Varying a nanobody against a Pseudomonas lipoprotein carrier

A tryptophan sits among the beta strands of the outer-membrane lipoprotein carrier protein from Pseudomonas putida, in a site that mixes greasy side chains with glutamines and charged residues. That site was the target for a 117-residue nanobody. Every structure and every effect on binding described here was computed, and none was measured.

The target sequence: GEQDVQRLTQLLEKSQTIEANFSQLTLGADGTSLQETSGKMTVKRPGLFYWHTDAPQEQVVVSDGKNVTLWDPDLEQATIKKLDVRLNQTPALLLSGDVSKISQSFDIASKEQGEVMDFTLKPKTKDTLFDSLRVSFRKGLINDMQLIDSVGQRTNILFNGVKANQAVPDSKFTFDIPKGADVIKE

The starting nanobody: QLQLVESGGGLVQAGGSLRLSCTASGSKGRLGWFRQGPGKEREFVASIDWSGISTYYVDSVKGRFTISRDNAKNTLYLQMNSLKSEDTAVYYCAAERLNPPYGFVHWGKGTRVTVSS

The two are predicted to dock like this:
């Protein structure tokens, strides 16, 4: 409802920057472990993000506010696409993008237990990356996220070592593509 | 760790068949085929999930193309039957990495299919 929307946007907008480590587990609908990864992320409003997944599935995803670059060192491949600012297409922008109109994209419900606030976001349209997103906060800081896609595949991300509102230079959100890389512009 | 290597392209007469293969190691995500015809944008052809049950096809290939995967061999296939001249393209193997901040499709270098009339 409307109160849930207000609670979520207030929590999201408190942080102009976030730095964290993450761990990620992706399960298929049948519970099969599809991916276990970890890494580091940094976000900065408006619309900047840097997401580094550690080896053995290493990749870097960087938004400079206009374009998103994915670097995959195993393929020596960079993919560049225009940043899609719609929250139902780019969930990372929940942490660094414009969330003032989040209720136009999602039906939002919340649950509070002590120091933990859980928000469930259901996209209003079916042309989305996922069917359901949960965002959880502990003591006002992002704690974890869960995405469930249209075939029941679940991705859980746990954040740790979370630091908000520290100075982060804009140079963090640039990426120099190595010479000789295969570059794909979409 | 992630590898995408296509093979099986070639020259074939209209009405004929080809089977494309892709060695797709390092991914348990959705795999697929895209193609790019002369002077055209890259377009989706078919996709398949890890289980092999959820398949999806662009309308122009339904009933003619079959996508499959052999997870024990890390291999993705595209069986192409009843080929038409408009199927002439470079065919790319693609892997969806499960990247919750942003979903991306990773590409192989492609294999050329030419359908002659």
């Amino acid at each position: 409802g409307e109160q849930d929307v207000q609670r979520l946007t207030q929590l999201l907008e408190k942080s102009q920057t976030i730095e964290a480590n993450f761990s990620q587990l992706t399960l298929g609908a049948d519970g099969t472990s599809l991916q276990e990864t970890s890494g580091k992320m940094t976000v900065k409003r408006p619309g900047l993000f840097y997401w580094h997944t550690d080896a053995p599935q290493e990749q870097v995803v960087v938004s400079d506010g206009k374009n998103v670059t994915l670097w995959d060192p195993d393929l020596e491949q960079a993919t560049i696409k225009k940043l899609d600012v719609r929250l139902n297409q780019t969930p990372a922008l929940l942490l660094s993008g414009d969330v003032s109109k989040i209720s136009q994209s999602f039906d939002i419900a919340s649950k509070e237990q002590g120091e933990v606030m859980d928000f469930t976001l259901k996209p209003k349209t079916k042309d989305t990356l996922f069917d359901s997103l949960r965002v959880s906060f502990r003591k006002g800081l992002i704690n974890d996220m869960q995405l469930i896609d249209s075939v029941g595949q679940r991705t859980n991300i746990l954040f740790n070592g979370v630091k908000a509102n520290q100075a982060v230079p804009d140079s963090k959100f640039t990426f120099d593509i190595p010479k000789g890389a295969d570059v794909i512009k979409e | 760790q992630l590898q995408l290597v296509e093979s099986g392209g070639g020259l074939v007469q209209a009405g004929g068949s080809l089977r494309l293969s892709c060695t797709a190691s390092g991914s348990k995500g959705r795999l697929g085929w895209f193609r790019q015809g002369p002077g055209k944008e890259r377009e989706f052809v078919a996709s398949i999930d890890w289980s092999g049950i959820s398949t999806y096809y662009v309308d122009s290939v339904k009933g003619r193309f079959t996508i499959s995967r052999d997870n024990a061999k890390n291999t993705l296939y595209l069986q192409m039957n009843s080929l038409k001249s408009e199927d002439t393209a470079v065919y790319y193997c693609a892997a969806e990495r499960l990247n919750p901040p942003y979903g991306f499709v990773h590409w192989g270098k492609g294999t050329r299919v030419t359908v002659s009339s």

Residues are numbered sequentially along each chain, without an antibody scheme, and that target tryptophan is W51. The nanobody met the site mainly through its long third binding loop, CDR3, with contacts running from position 97 to 107. Each mutant was made from the best design so far and compared with it.

Put simply, R97T made the nanobody stick more tightly in the prediction. The arginine, near the start of CDR3, had formed a salt bridge with target D72, whereas threonine hydrogen bonded to target Q59. Farther along the loop, N99, P101 and Y102 gained contacts with the target's Q35, V61 and L147, respectively. A compact side chain may have let the loop settle better, outweighing the lost charge pair. The change was kept.

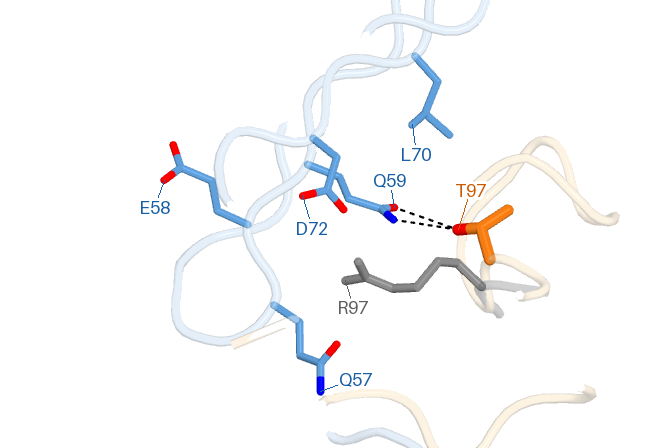
R97T, with the old side chain in gray, the new one in orange and target residues, including Q59, L70 and D72, in blue. These views use one predicted model apiece and draw its polar contacts as dashes; the description keeps to bonds found in a majority of the models.

The computed outcome of W50S/G103P was a more stable complex. Serine at 50, by the second binding loop, touched target L34 as tryptophan had. In CDR3, glycine 103 had lacked a steady partner, while proline lay against target L129 and made a backbone hydrogen bond to target K81. Binder R30 also gained a salt bridge to target D149, though T97 lost its hydrogen bond. Proline may have stiffened the loop usefully, but neither change was tested alone. Both were carried forward.

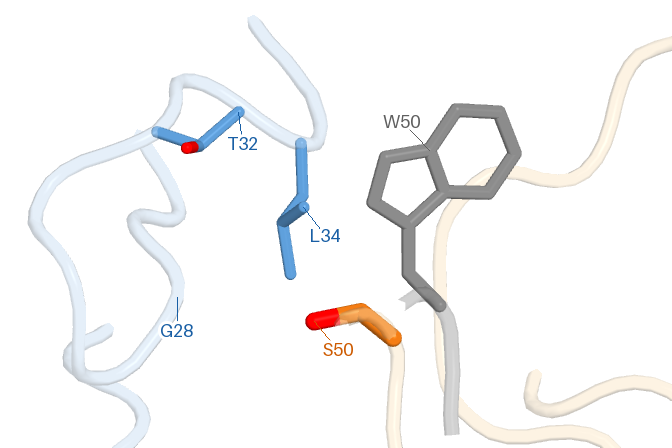
W50S beside target residues G28, T32 and L34.

Adding P103F was expected to make binding no different. Phenylalanine traded proline's contacts for packing against the target's V68, K81 and T90, and the nanobody took a different pose. The larger ring apparently offered another fit of similar quality, so proline stayed.

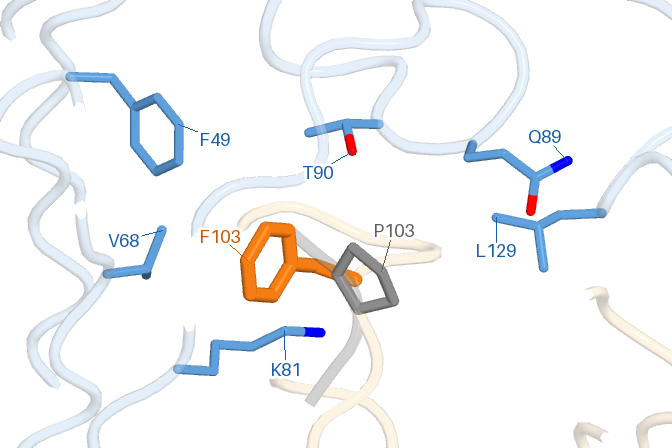
P103F with target residues V68, K81, T90 and L129.

T97Q made the modelled nanobody stick less tightly. Threonine had only grazed the target's Q59 and L70, and glutamine reached Q59 with a hydrogen bond. However, binder R30 lost its salt bridge and binder L98 its backbone bond to target Q24. The longer side chain seemed to gain its bond at the expense of the wider fit, and it was dropped.

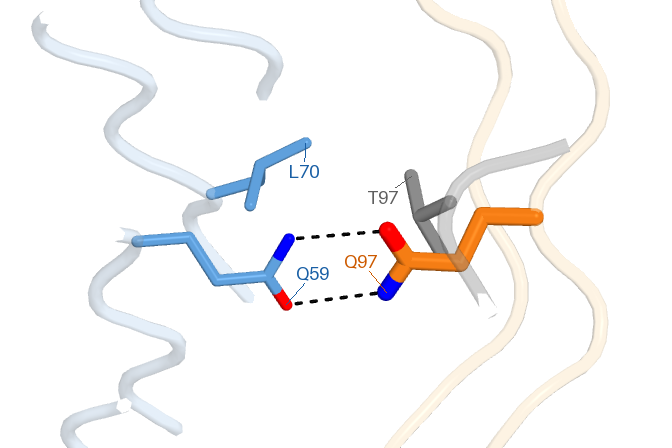
T97Q next to target residues Q59 and L70.

The predicted outcome of P100Y was a complex of about the same stability. Proline, in the middle of CDR3, had rested on the target's Q24, W51 and I157. Tyrosine spread onto target P91, A92, M145 and L147 and added hydrogen bonds, but the R30 salt bridge disappeared, as did the bond from binder L2 to target D74. Gains and losses may have cancelled, and proline was retained.

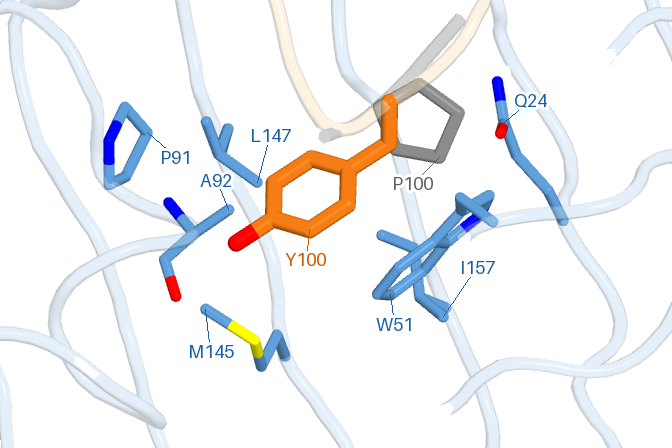
P100Y among target residues W51, P91, A92, M145 and L147.

Adding T97Q/N99H was predicted to make binding far weaker. Glutamine 97 only brushed target Q35, while histidine 99 kept asparagine's hydrogen bond to target Q59 and also leaned against that residue. The R30 salt bridge and L98 backbone bond were lost again. Since T97Q alone had cost less, histidine probably added to the harm. The pair was discarded.

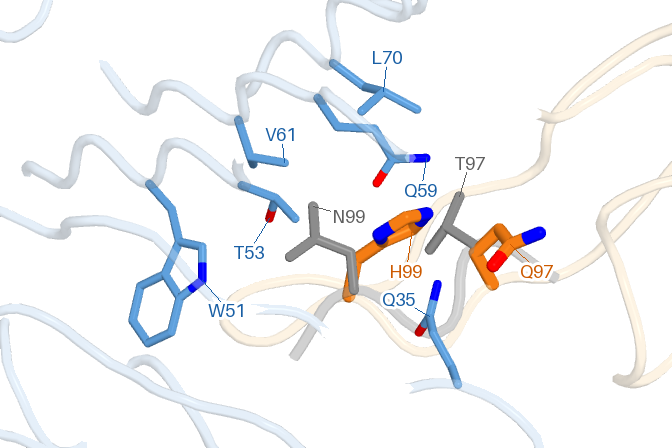
T97Q/N99H with target residues Q35, W51, Q59 and L70.

With L98Y/F104T, the nanobody was computed to stick slightly less tightly. Tyrosine 98 kept the backbone bond to target Q24, but left the target's T26, L34 and Q35 for D149 and Q153. Phenylalanine 104, late in CDR3, had covered the target strand residues V68, T69, L70, T79 and K81, of which threonine reached only L70. Reduced packing was a plausible cause, though the changes could not be separated. Neither was kept.

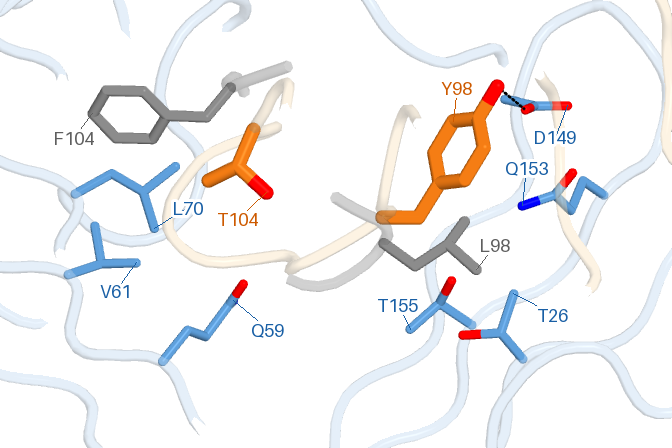
L98Y/F104T with target residues T26, L70, D149 and Q153.

P100I left the modelled complex about as stable as before. Isoleucine kept proline's contact with target I157 and exchanged the target's Q24 and W51 for L147 and T155, while the R30 salt bridge dropped out. This largely greasy patch seemed to accept several shapes without rewarding them, so the best design so far stood.

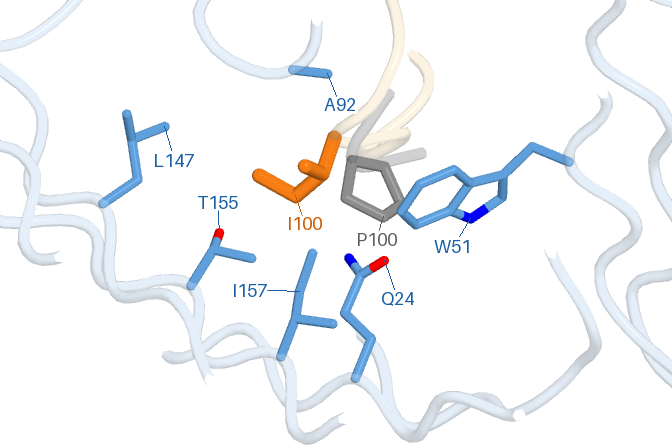
P100I among target residues Q24, W51, L147, T155 and I157.

Adding T97Y/P100Q was expected to weaken binding greatly. Tyrosine 97 pressed on the target's Q59 and L70, which threonine had hardly reached, and hydrogen bonded to target D72. Glutamine 100 lay against target Q24, T155 and I157, without proline's contact to W51. Binder L2 lost its hold on target D74 and L75. Bulk at 97, a polar amide in the greasy patch or both could have been responsible, and the mutant was set aside.

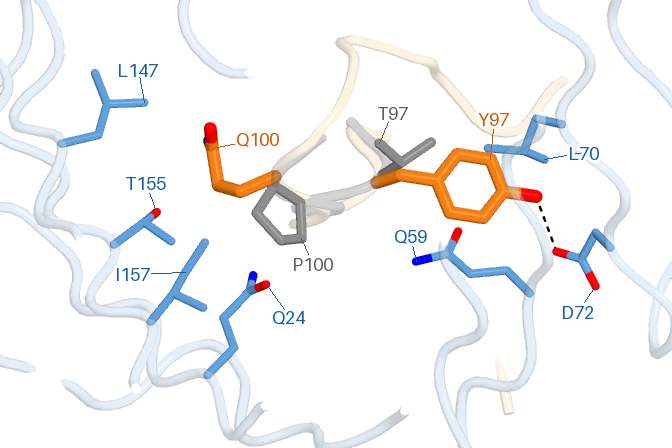
T97Y/P100Q with target residues Q24, Q59, D72 and I157.

Put simply, P101A tightened the nanobody's predicted grip. Alanine, in the middle of CDR3, kept proline's packing against the target's F49, W51 and V61 and added a backbone hydrogen bond to target T90. Unlike proline, alanine has a backbone NH and no ring restricting its angles, either of which could have allowed that bond. This mutant became the best design so far.

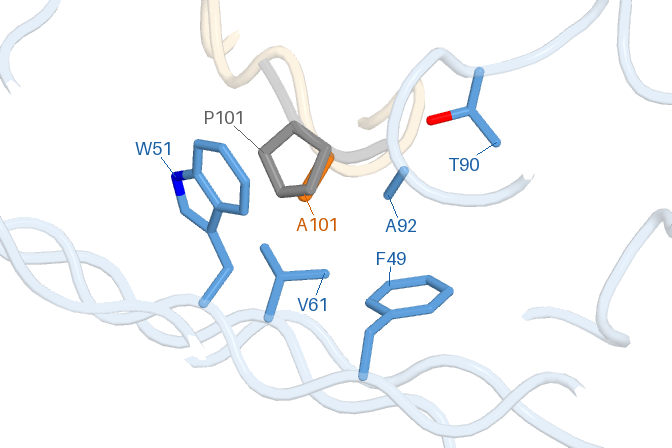
P101A among target residues F49, W51, V61 and T90.

The computed outcome of R30M was a less stable complex. Arginine, in the first binding loop, had paired with target D149, while uncharged methionine merely skimmed target V151 and Q153. Binder E96 also ended up near D149, placing like charges together. The arginine probably both attracted D149 and offset that repulsion, and it stayed.

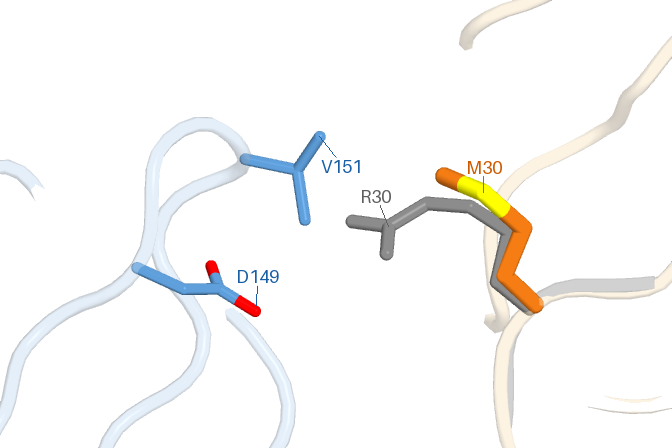
R30M beside target residues D149 and V151.

Adding P103Y/F104S was predicted to make binding weaker. Tyrosine 103 preserved proline's contacts with target K81 and L129, but serine 104 scarcely reached the strands that phenylalanine had covered. Binder Y102 also lost contact with target L83 and D84. The contacts pointed toward the missing ring at 104, although this pair could not establish that. Neither change was adopted.

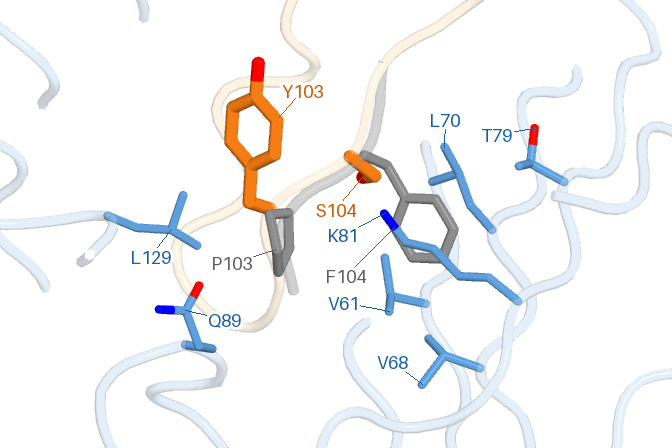
P103Y/F104S with target residues V68, L70, K81 and L129.

T97R, a return to the starting residue, made the nanobody stick far less tightly in the model. Threonine by now made a backbone hydrogen bond to target Q59. Arginine restored the salt bridge to target D72 and bonded to the backbone of target Q57, but binder L98 came off target L34 and Q35, and binder L2 off target L75. Again a long side chain here seemed to disturb the surrounding fit, so threonine remained.

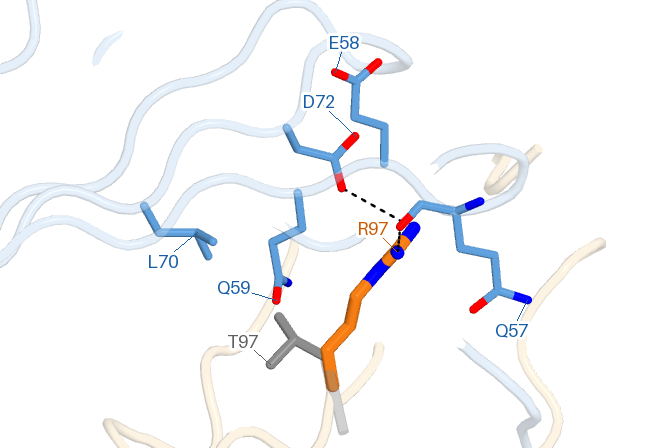
T97R with target residues Q57, Q59 and D72.

On its own, N99H destabilized the predicted complex. Histidine gave up asparagine's hydrogen bond to target Q59 and instead lay against the target's W51, Q59 and V61. Binder A101 lost its own contact with V61, and the R30 salt bridge broke. The ring may have crowded a space the loop already filled, and it was rejected.

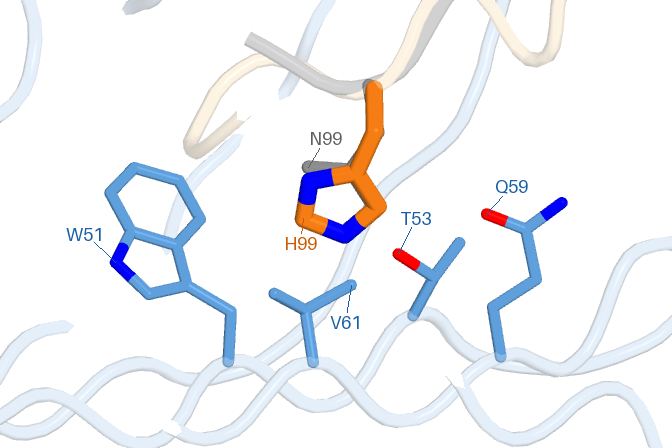
N99H among target residues W51, T53, Q59 and V61.

Adding N99F/P100Y was expected to make binding much weaker. Phenylalanine 99 reached beyond asparagine's partner, target Q59, onto the target's F49, W51, V61 and A92. Tyrosine 100 kept target W51 and I157 and added M145 and T155. The pose shifted, and binder L2 and K28 lost their former contacts. Neighbouring large rings were perhaps too much for this space, even though P100Y alone had been tolerated earlier. The pair was dropped.

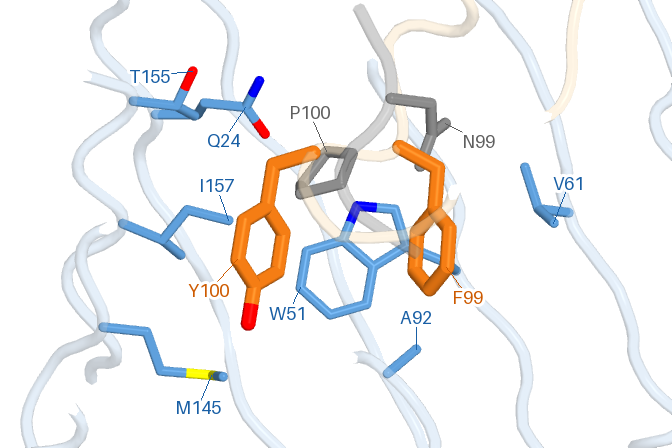
N99F/P100Y with target residues W51, V61, A92, M145 and I157.

V105M greatly loosened the nanobody's computed grip. Valine, near the end of CDR3, had made only glancing contact with the target's L70, Q77, T79 and E186. Methionine met target L129 in a shifted pose that pulled binder L2 from target D74 and L75, and binder K28 from target L34. Valine's sparse contacts did not explain so large a loss, but it may have supported the loop's shape. It stayed in place.

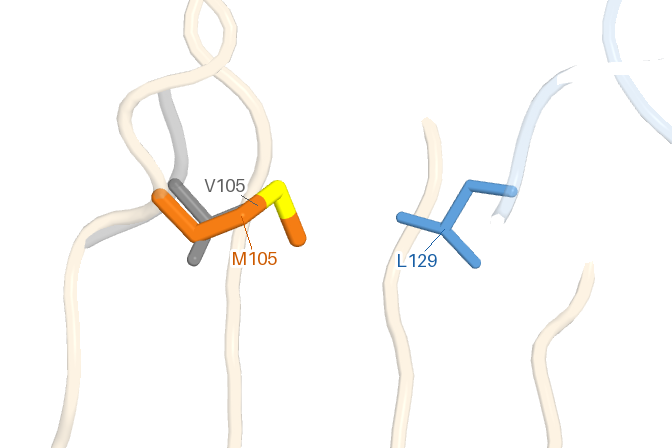
V105M near target L129, with the old binder laid onto the new pose.

The predicted outcome of N99T was essentially unchanged stability. Threonine rested against target Q59 where asparagine had hydrogen bonded, and binder P100 lost its contact with target Q24. Set beside the ring-bearing mutants, this suggested that small size mattered more at 99 than the bond itself. Asparagine was retained.

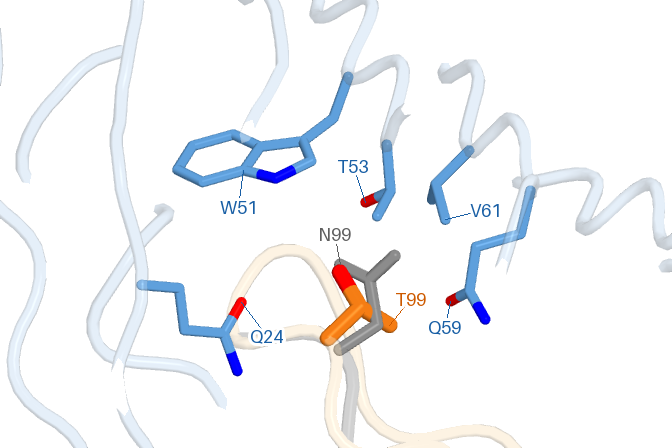
N99T with target residues Q24, W51, Q59 and V61.

Adding F104L was expected to make little difference to binding. Leucine kept contact with the target's L70 and K81, losing V68, T69 and T79 but reaching V61. A fairly large hydrophobic side chain apparently sufficed here, even without a ring. The best design so far kept its phenylalanine.

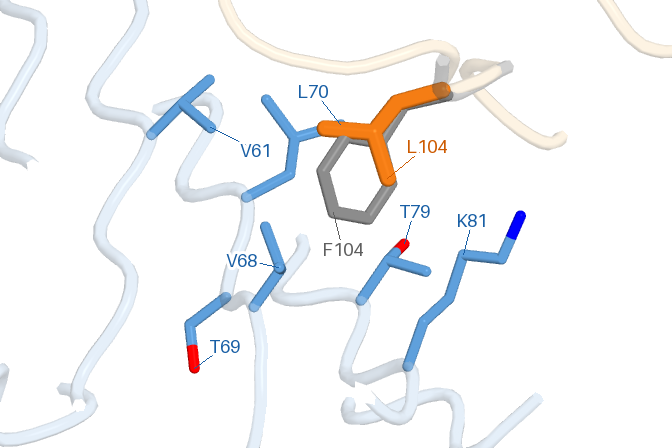
F104L among target residues V61, V68, L70, T79 and K81.

Put simply, F104E was predicted to make the nanobody stick far less tightly. No reliable pose emerged, so glutamate's contacts were unknown. Phenylalanine had covered the target's V68 and L70, and burying a charge against such residues would probably be costly, even with target K81 nearby. The change was not kept.

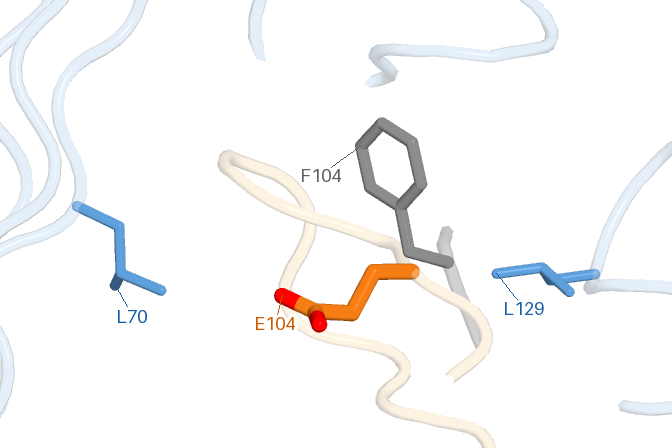
F104E with target residues L70 and L129, and the old binder laid onto the new pose.

The best design overall carried W50S/R97T/P101A/G103P. Its predicted binding was far better than that of the starting nanobody, and its interface was modelled with confidence.

Its sequence: QLQLVESGGGLVQAGGSLRLSCTASGSKGRLGWFRQGPGKEREFVASIDSSGISTYYVDSVKGRFTISRDNAKNTLYLQMNSLKSEDTAVYYCAAETLNPAYPFVHWGKGTRVTVSS

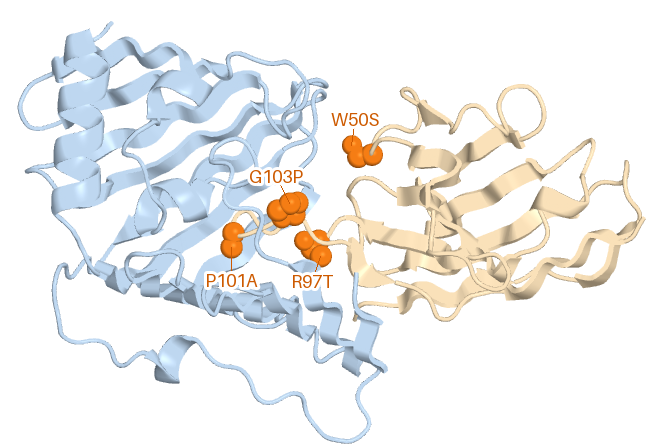
The whole final complex, with the target in pale blue, the nanobody in pale orange and the side chains that differ from the start as orange spheres.

Against this target, the predictions favored a CDR3 that combined hydrophobic packing with backbone hydrogen bonds. Binder P100 and A101 sat against target W51, while Y102 and F104 covered the strands around target V68 and K81, and the backbone at 97, 98, 101, 103 and 107 bonded to the target. Binder L2, H106 and W107 supplied flanking contacts, though they, like Y102, were never varied.

The preferred side chains were a compact threonine at 97, a small asparagine or threonine at 99, alanine over proline at 101, phenylalanine or leucine at 104, and arginine at 30 facing target D149. Position 100 accepted proline, isoleucine or tyrosine, and 103 accepted proline or phenylalanine, while the benefit of S50 and P103 was shown only as a pair. The predictions argued against long side chains at 97, rings at 99, small polar or acidic residues at 104, and methionine at 30 or 105. They also warned against trusting a new salt bridge or hydrogen bond that came at the cost of contacts elsewhere.